A lone phenylalanine, set in a loop among lysines, arginines and aliphatic side chains, is the most distinctive residue of this site. It belongs to the target, an archaeal RelE/ParE family toxin from a type II toxin-antitoxin system.

Target sequence: MYKVVFTAKARKQLVELPRPVAKRIVEKVEELAMDPFSQDIKKLAGMAFYRLRVGDYRIIFDMKNDELLVLIIKVGHRKEIYK

The binder is a 76-residue miniprotein that meets the toxin mainly through its third helix.

Starting sequence: MTMAEAVNLVHRTIREEGPAAGLRVLRALFERLKREPAFFTAEPNGPPLDPEEQDDAYQGFAALIDRIAERYGLPQ

Predicted structure:
């Protein structure tokens, strides 16, 4: 089981979301920590980051296996088409 | 340019010219992605990023900017 840590910026992004969305994201991140391979994750091309999809939101994280750490870097809404 | 080439350029610039220079390159690439996403591909000689890949690249570049700035104590 991985330990979850949010960066200061990711925490700010999370608290700015509607409460039901933030709650769902936290629940999915906790599920990720228990079993990363059961979740809708993707490694970002060319980067050492992963993306967890939660509805219209994307959670960018790094997974440090030697520390059993999931570091949540960014919480973002999917980009609307070119706006 | 492939996403791998873009990220490699940033890391090479950090190594050769320092982290501030690398961050400037990364910010320029991020602005290019916003204005001209078709500049980027996932694979050499492949098609431009599709909309989901553009979203992934956007989120990834934004996250990478934050991590580099934080790691080296640079302004955002």
């Amino acid at each position: 089981m991985y330990k979850v840590v949010f960066t200061a910026k990711a925490r700010k992004q999370l608290v700015e979301l509607p409460r039901p969305v933030a709650k769902r994201i936290v629940e999915k991140v906790e599920e990720l920590a228990m079993d990363p391979f059961s979740q809708d994750i993707k490694k970002l091309a060319g980067m050492a980051f992963y993306r967890l999809r939660v509805g219209d939101y994307r959670i960018i994280f790094d997974m440090k296996n030697d520390e059993l750490l999931v570091l949540i870097i960014k919480v973002g809404h999917r980009k609307e088409i070119y706006k | 340019m492939t996403m791998a080439e873009a990220v490699n350029l940033v890391h090479r610039t950090i190594r050769e010219e320092g982290p501030a220079a690398g961050l400037r390159v990364l910010r320029a690439l991020f602005e290019r992605l916003k204005r001209e996403p078709a500049f980027f591909t996932a694979e050499p000689n492949g098609p431009p990023l599709d909309p989901e890949e553009q979203d992934d690249a956007y989120q990834g570049f934004a996250a990478l900017i934050d991590r580099i700035a934080e790691r080296y104590g640079l302004p955002q």

All structures and binding effects here are computed, not measured. Each variant is made from, and compared with, the best binder so far, called the template.

## Variant 1: V7M+A63R

V7M+A63R is expected to hurt binding badly, and yields no reliable complex. In the template, Val7 on helix 1 rests against target Gly46, while Ala63 on helix 3 fits against target Phe49, Ile60 and Lys74. Arginine is probably too bulky there and brings positive charge near a lysine, although Met7 may share the blame.

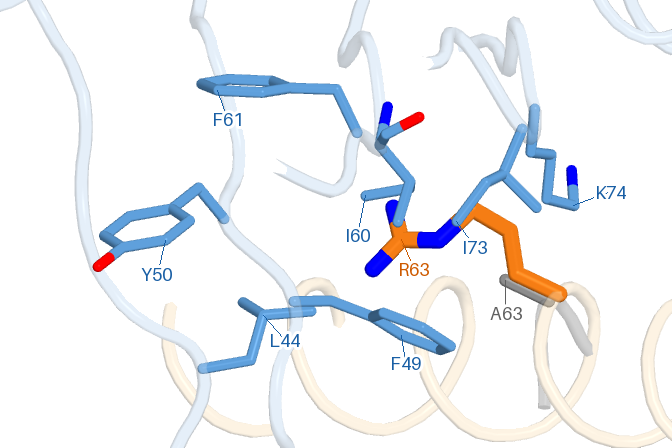
A63R overlaid on the template's pose, with the old side chain gray, the new one orange, and target residues including Phe49, Ile60 and Lys74 blue. These views use one predicted model apiece and draw its polar contacts as dashes; the discussion ignores those that don't recur across predictions.

## Variant 2: F61L

F61L, on helix 3, is expected to make little difference, so the template stays. Leucine leans on target Met47 as phenylalanine does, suggesting that this hydrophobic contact does not require a ring.

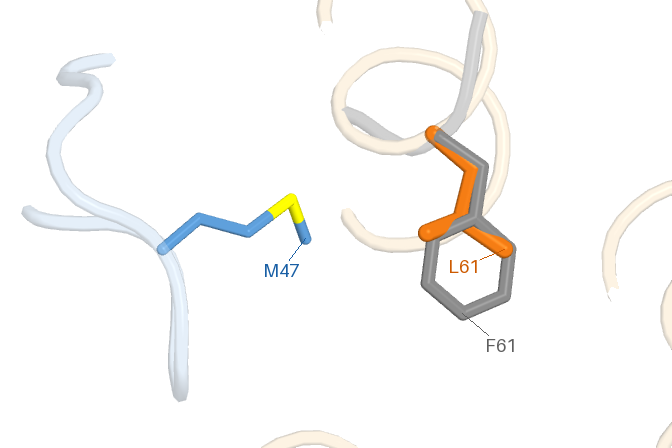
F61L beside target Met47.

## Variant 3: D56Q

D56Q is expected to hurt severely. The template's Asp56, on helix 3, forms salt bridges with target Lys42 and Arg51 and lies against Leu44. With glutamine, the binder cannot be placed with confidence. An amide can still form hydrogen bonds, but probably cannot replace a negative charge between these basic residues.

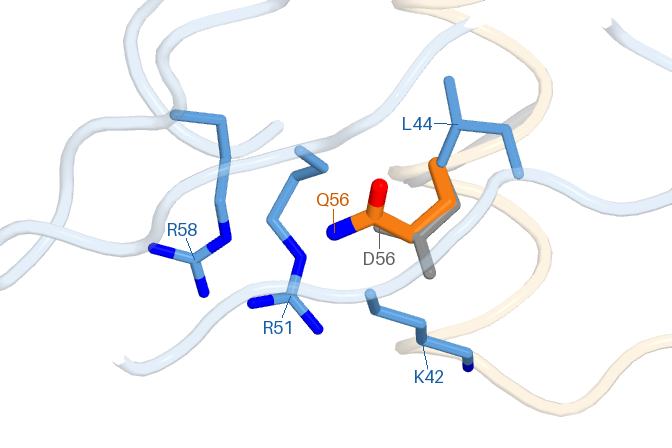
D56Q overlaid on the template's pose, near target Lys42, Leu44 and Arg51.

## Variant 4: K34Q+Q59S

With K34Q+Q59S, predicted binding hardly moves, and neither mutation is kept. On helix 2, Lys34 has no steady partner, and its replacement only grazes target Tyr82. On helix 3, Ser59 retains glutamine's contact with target Ile60 but loses the hydrogen bond to Lys74, which now pairs with binder Asp66. That hydrogen bond seems either dispensable or easily compensated.

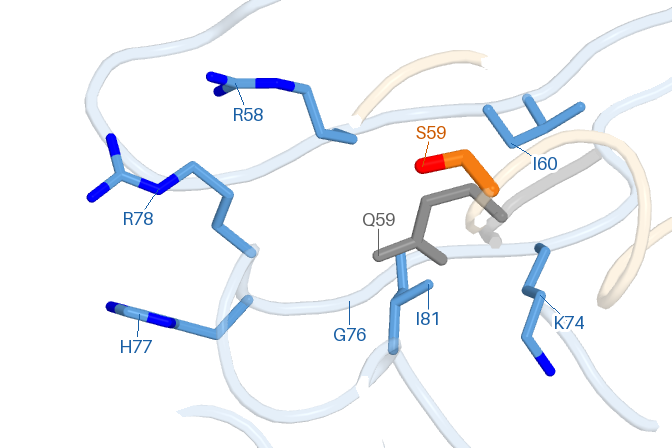
Q59S among target Arg58, Ile60 and Lys74.

## Variant 5: Q59Y

Q59Y is expected to be about neutral, leaving the template unchanged. Tyrosine gives up the hydrogen bond to target Lys74, lies against Arg58, Ile60 and Gly76, and hydrogen-bonds to the His77 backbone. The broader contact brings no clear benefit, perhaps because accommodating the hydroxyl has a cost.

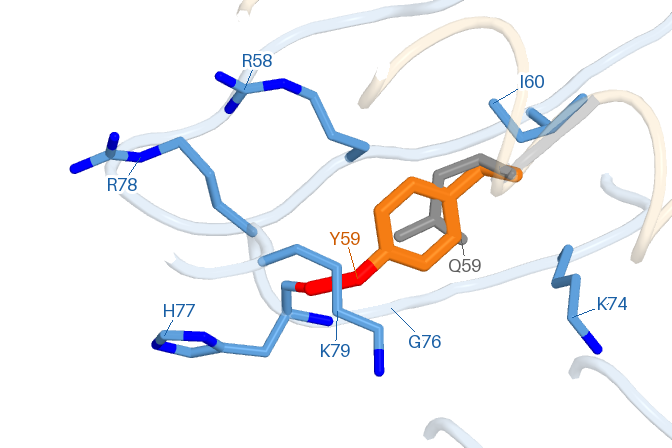
Q59Y with target Arg58, Ile60, Gly76 and His77.

## Variant 6: E52F

E52F is expected to hurt greatly. Glu52, near the start of binder helix 3, forms salt bridges with Arg51 and Arg53 on a target strand. Phenylalanine cannot balance their charges, which plausibly explains why no convincing bound arrangement emerges.

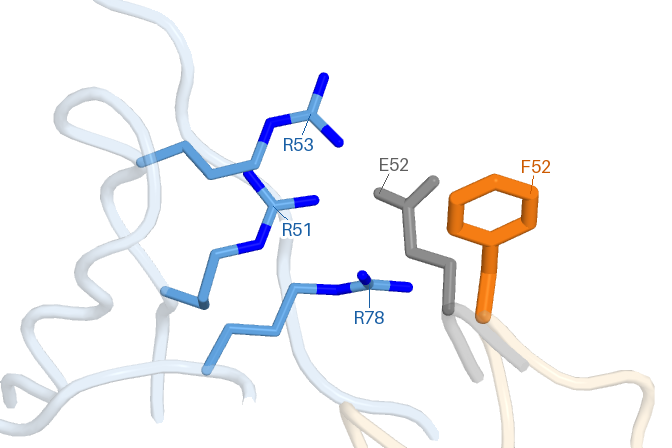
E52F near target Arg51, Arg53 and Arg78.

## Variant 7: D56N

D56N is expected to hurt sharply, leaving the binder's placement uncertain. Asparagine is nearly the size of aspartate but cannot form its salt bridges to target Lys42 and Arg51. Read alongside D56Q, this points to charge as the property that matters.

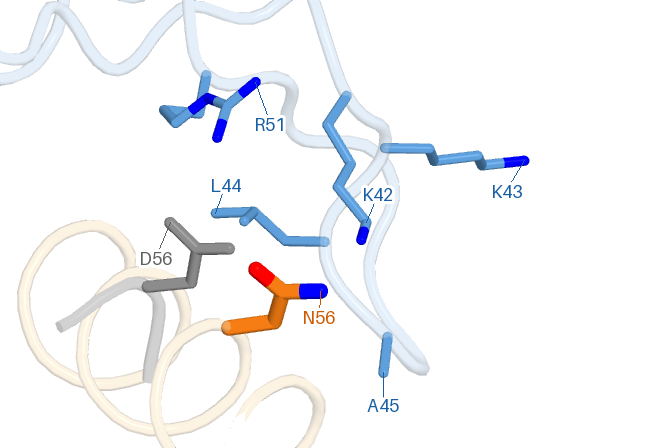
D56N beside target Lys42, Leu44 and Arg51.

## Variant 8: Q59F

Q59F is expected to help greatly, and this variant becomes the template. Where glutamine reaches target Ile60 and Lys74, phenylalanine also contacts Arg58, Gly76, His77, Arg78 and Ile81. Next door, binder Tyr58 gains a hydrogen bond to the backbone of target Glu80.

Lysine and arginine have long hydrocarbon stems, so even a basic pocket can suit a nonpolar ring. The contrast with tyrosine suggests that the ring settles better without a hydroxyl.

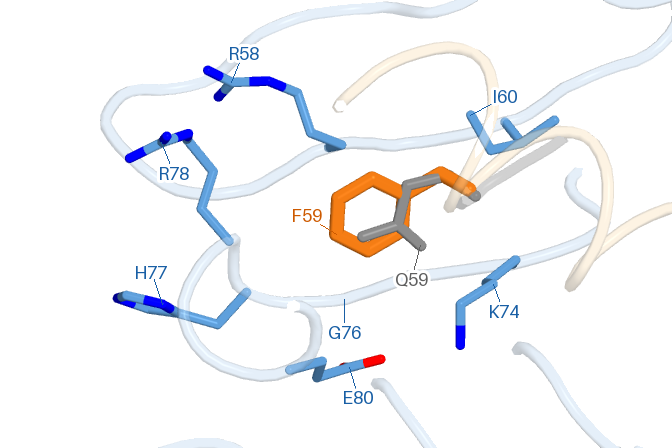
Q59F among target Arg58, Ile60, Lys74, Gly76, His77 and Arg78.

## Variant 9: D56G

On the new template, D56G is expected to hurt heavily. The salt bridges to target Lys42 and Arg51 vanish, and glycine only brushes Leu44. Glycine may also loosen the helix, but lost charge is what all the replacements of binder Asp56 share.

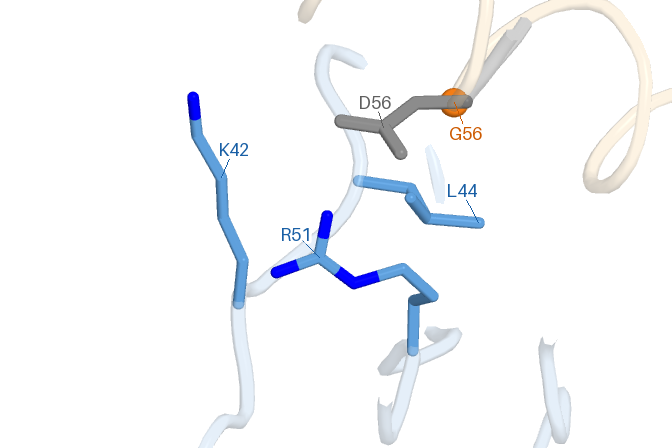
D56G with target Lys42, Leu44 and Arg51.

## Variant 10: A4S+Y58N

A4S+Y58N is expected to hurt, and is dropped. Binder position 4, on helix 1, skims target Gly46 with either side chain. Asn58 still touches target Ile81 but loses tyrosine's packing and backbone hydrogen bond with Glu80. That loss is the likelier cause, though the mutations are not tested separately.

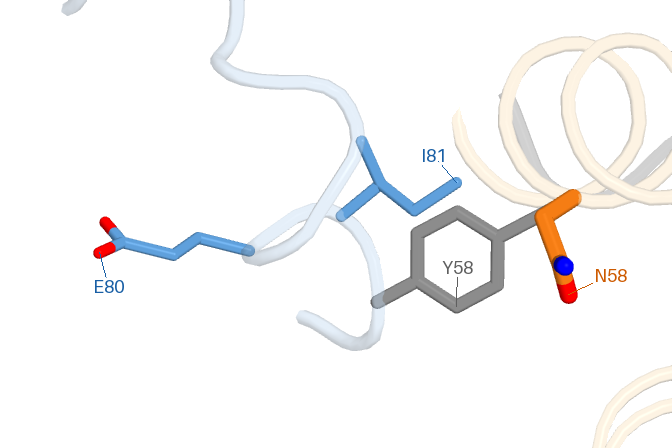
Y58N beside target Glu80 and Ile81.

## Variant 11: E52R+A63S

Together, E52R+A63S are expected to hurt severely, and no trustworthy complex results. Arg52 puts a positive charge where glutamate pairs with target Arg51 and Arg53. Ser63 brings a hydroxyl to alanine's nonpolar seat on target Phe49, Ile60 and Ile73. Either could contribute, although E52F suggests that losing the acid may be enough.

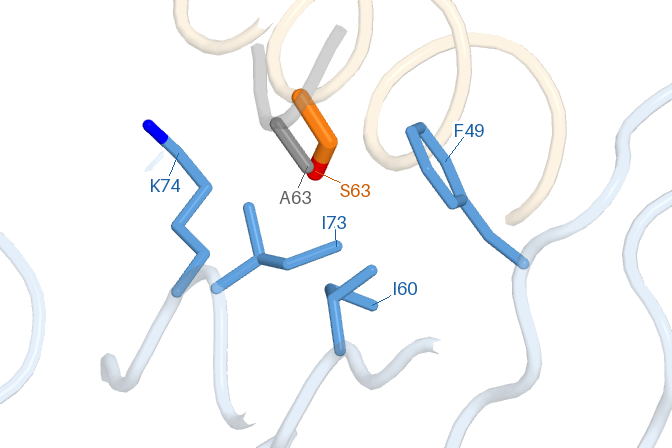
A63S near target Phe49, Ile60, Ile73 and Lys74.

## Variant 12: P51E+F59N

P51E+F59N is expected to hurt a great deal. At the start of helix 3, Pro51 makes no lasting target contact, and glutamate scarcely reaches target Arg78. Asn59 retains only Ile60 from the target pocket, and binder Tyr58 loses its hold on target Glu80. Emptying the pocket probably accounts for most of the damage.

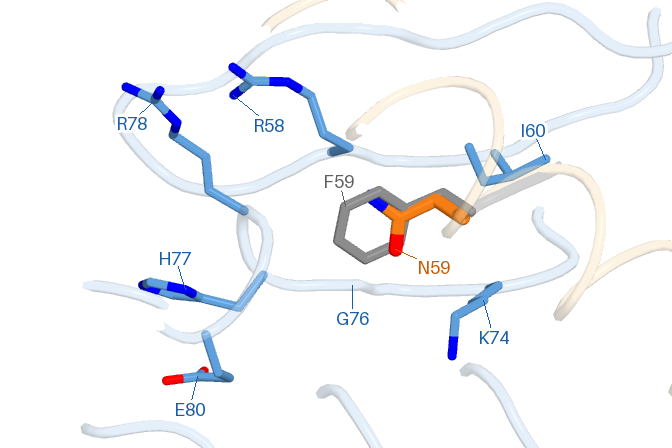
F59N among target Arg58, Ile60, Lys74 and Glu80.

## Variant 13: D55E

D55E is expected to help, and joins Phe59 in the template. Asp55, on helix 3, forms a salt bridge with target Arg78 and touches Ile81. Glutamate keeps both and adds packing and a salt bridge with target Arg58. The extra methylene apparently lets the same charge reach both arginines.

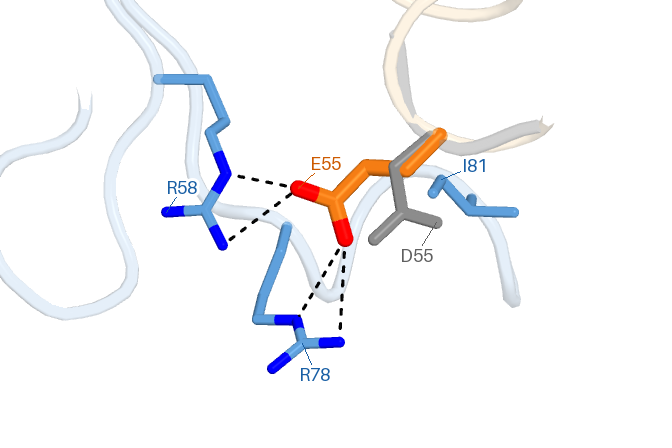
D55E with target Arg58, Arg78 and Ile81.

## Variant 14: F59L

F59L is expected to hurt badly. Leucine still meets target Arg58, Ile60 and Ile81, but no longer Lys74, Gly76, His77 or Arg78. Hydrophobicity alone seems insufficient: the swap tolerated at binder position 61 here removes a broad, flat ring that spans the pocket.

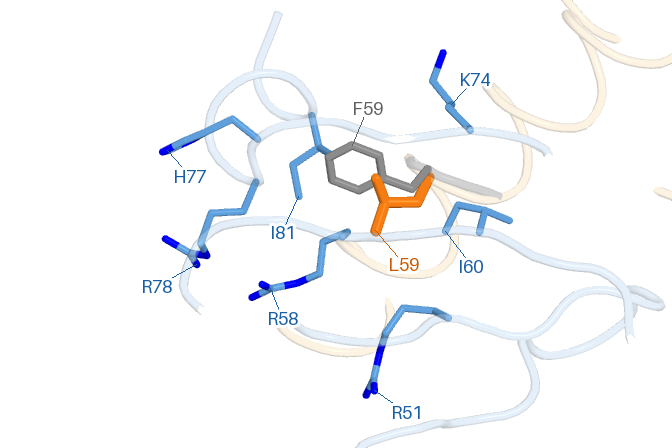
F59L among target Arg58, Ile60, His77 and Ile81.

## Variant 15: R27K+R67L

R27K+R67L is expected to help, and both mutations are carried forward. Position 27, on helix 2, has no consistent target contact before or after. On helix 3, Arg67 touches target Ile73 but sits near the like charge of target Lys64. Leucine removes that repulsion, keeps Ile73 and adds target Phe49. This makes R67L the more plausible contributor, though no variant isolates it.

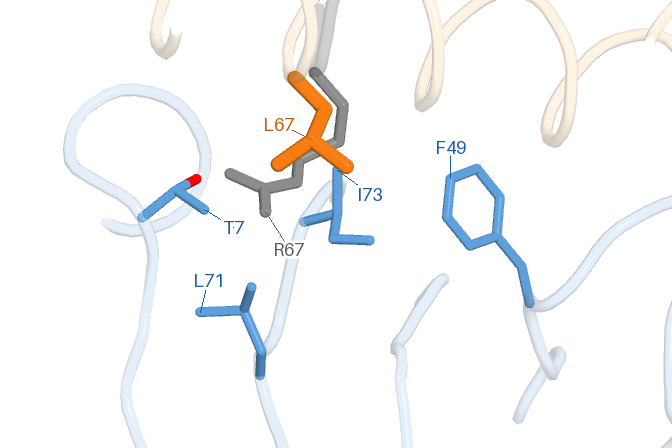
R67L near target Thr7, Phe49, Leu71 and Ile73.

## Variant 16: E55D+G60L

E55D+G60L is expected to hurt greatly, so the template stands. The shorter Asp55 keeps its salt bridge to target Arg78 but loses Arg58 and Ile81. Gly60, on helix 3, only skirts target Leu44, Met47 and Phe49, whereas leucine presses against Leu44 and Phe49. Meanwhile, binder Glu52 loses a salt bridge to target Lys42, and binder Tyr58 parts from target Glu80. Undoing D55E probably explains some of the loss, and leucine's bulk may also shift the helix.

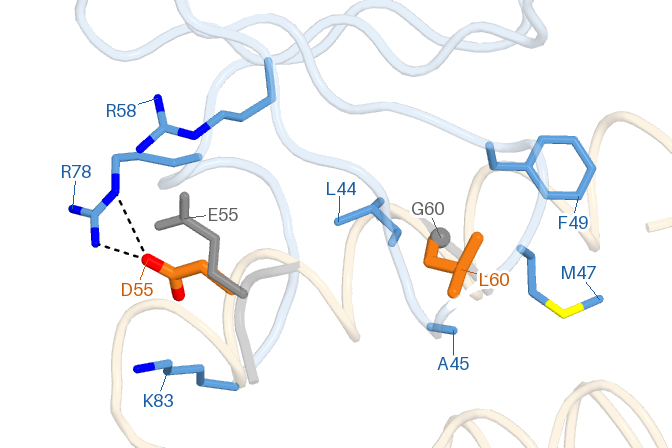
E55D+G60L with target Leu44, Met47, Phe49, Arg58 and Arg78.

## The final design and what the target wants

The best design is variant 15, which carries R27K+D55E+Q59F+R67L and is predicted to bind far better than the starting binder.

Final sequence: MTMAEAVNLVHRTIREEGPAAGLRVLKALFERLKREPAFFTAEPNGPPLDPEEQEDAYFGFAALIDLIAERYGLPQ

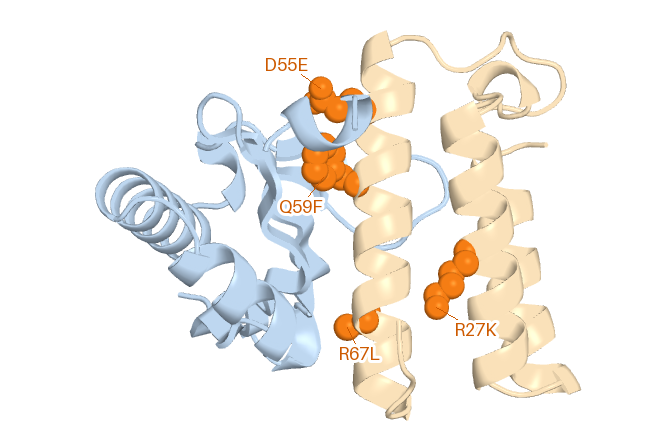
The whole final complex, with the target pale blue, the binder pale orange, and side chains that differ from the start as orange spheres.

The predictions favor a binder helix that is acidic at one end and presents nonpolar side chains further along. Binder Glu52 and Asp56 supply negative charge to target Lys42, Arg51 and Arg53, while glutamate at 55 reaches target Arg58 and Arg78. Phenylalanine is the best residue tried at binder position 59, in the pocket around target Ile60, and is supported by binder Tyr58 against target Glu80 and Ile81.

Facing target Phe49 and its neighbors, the favored binder residues are small at 60 and 63, with leucine at 67, although these preferences, like that for Tyr58, rest on paired mutations. Binder position 61 accepts leucine or phenylalanine. The predictions argue against removing the acids at 52 or 56, shortening the one at 55, shrinking the ring at 59 or making it polar, and crowding the places where the helix lies close to the toxin.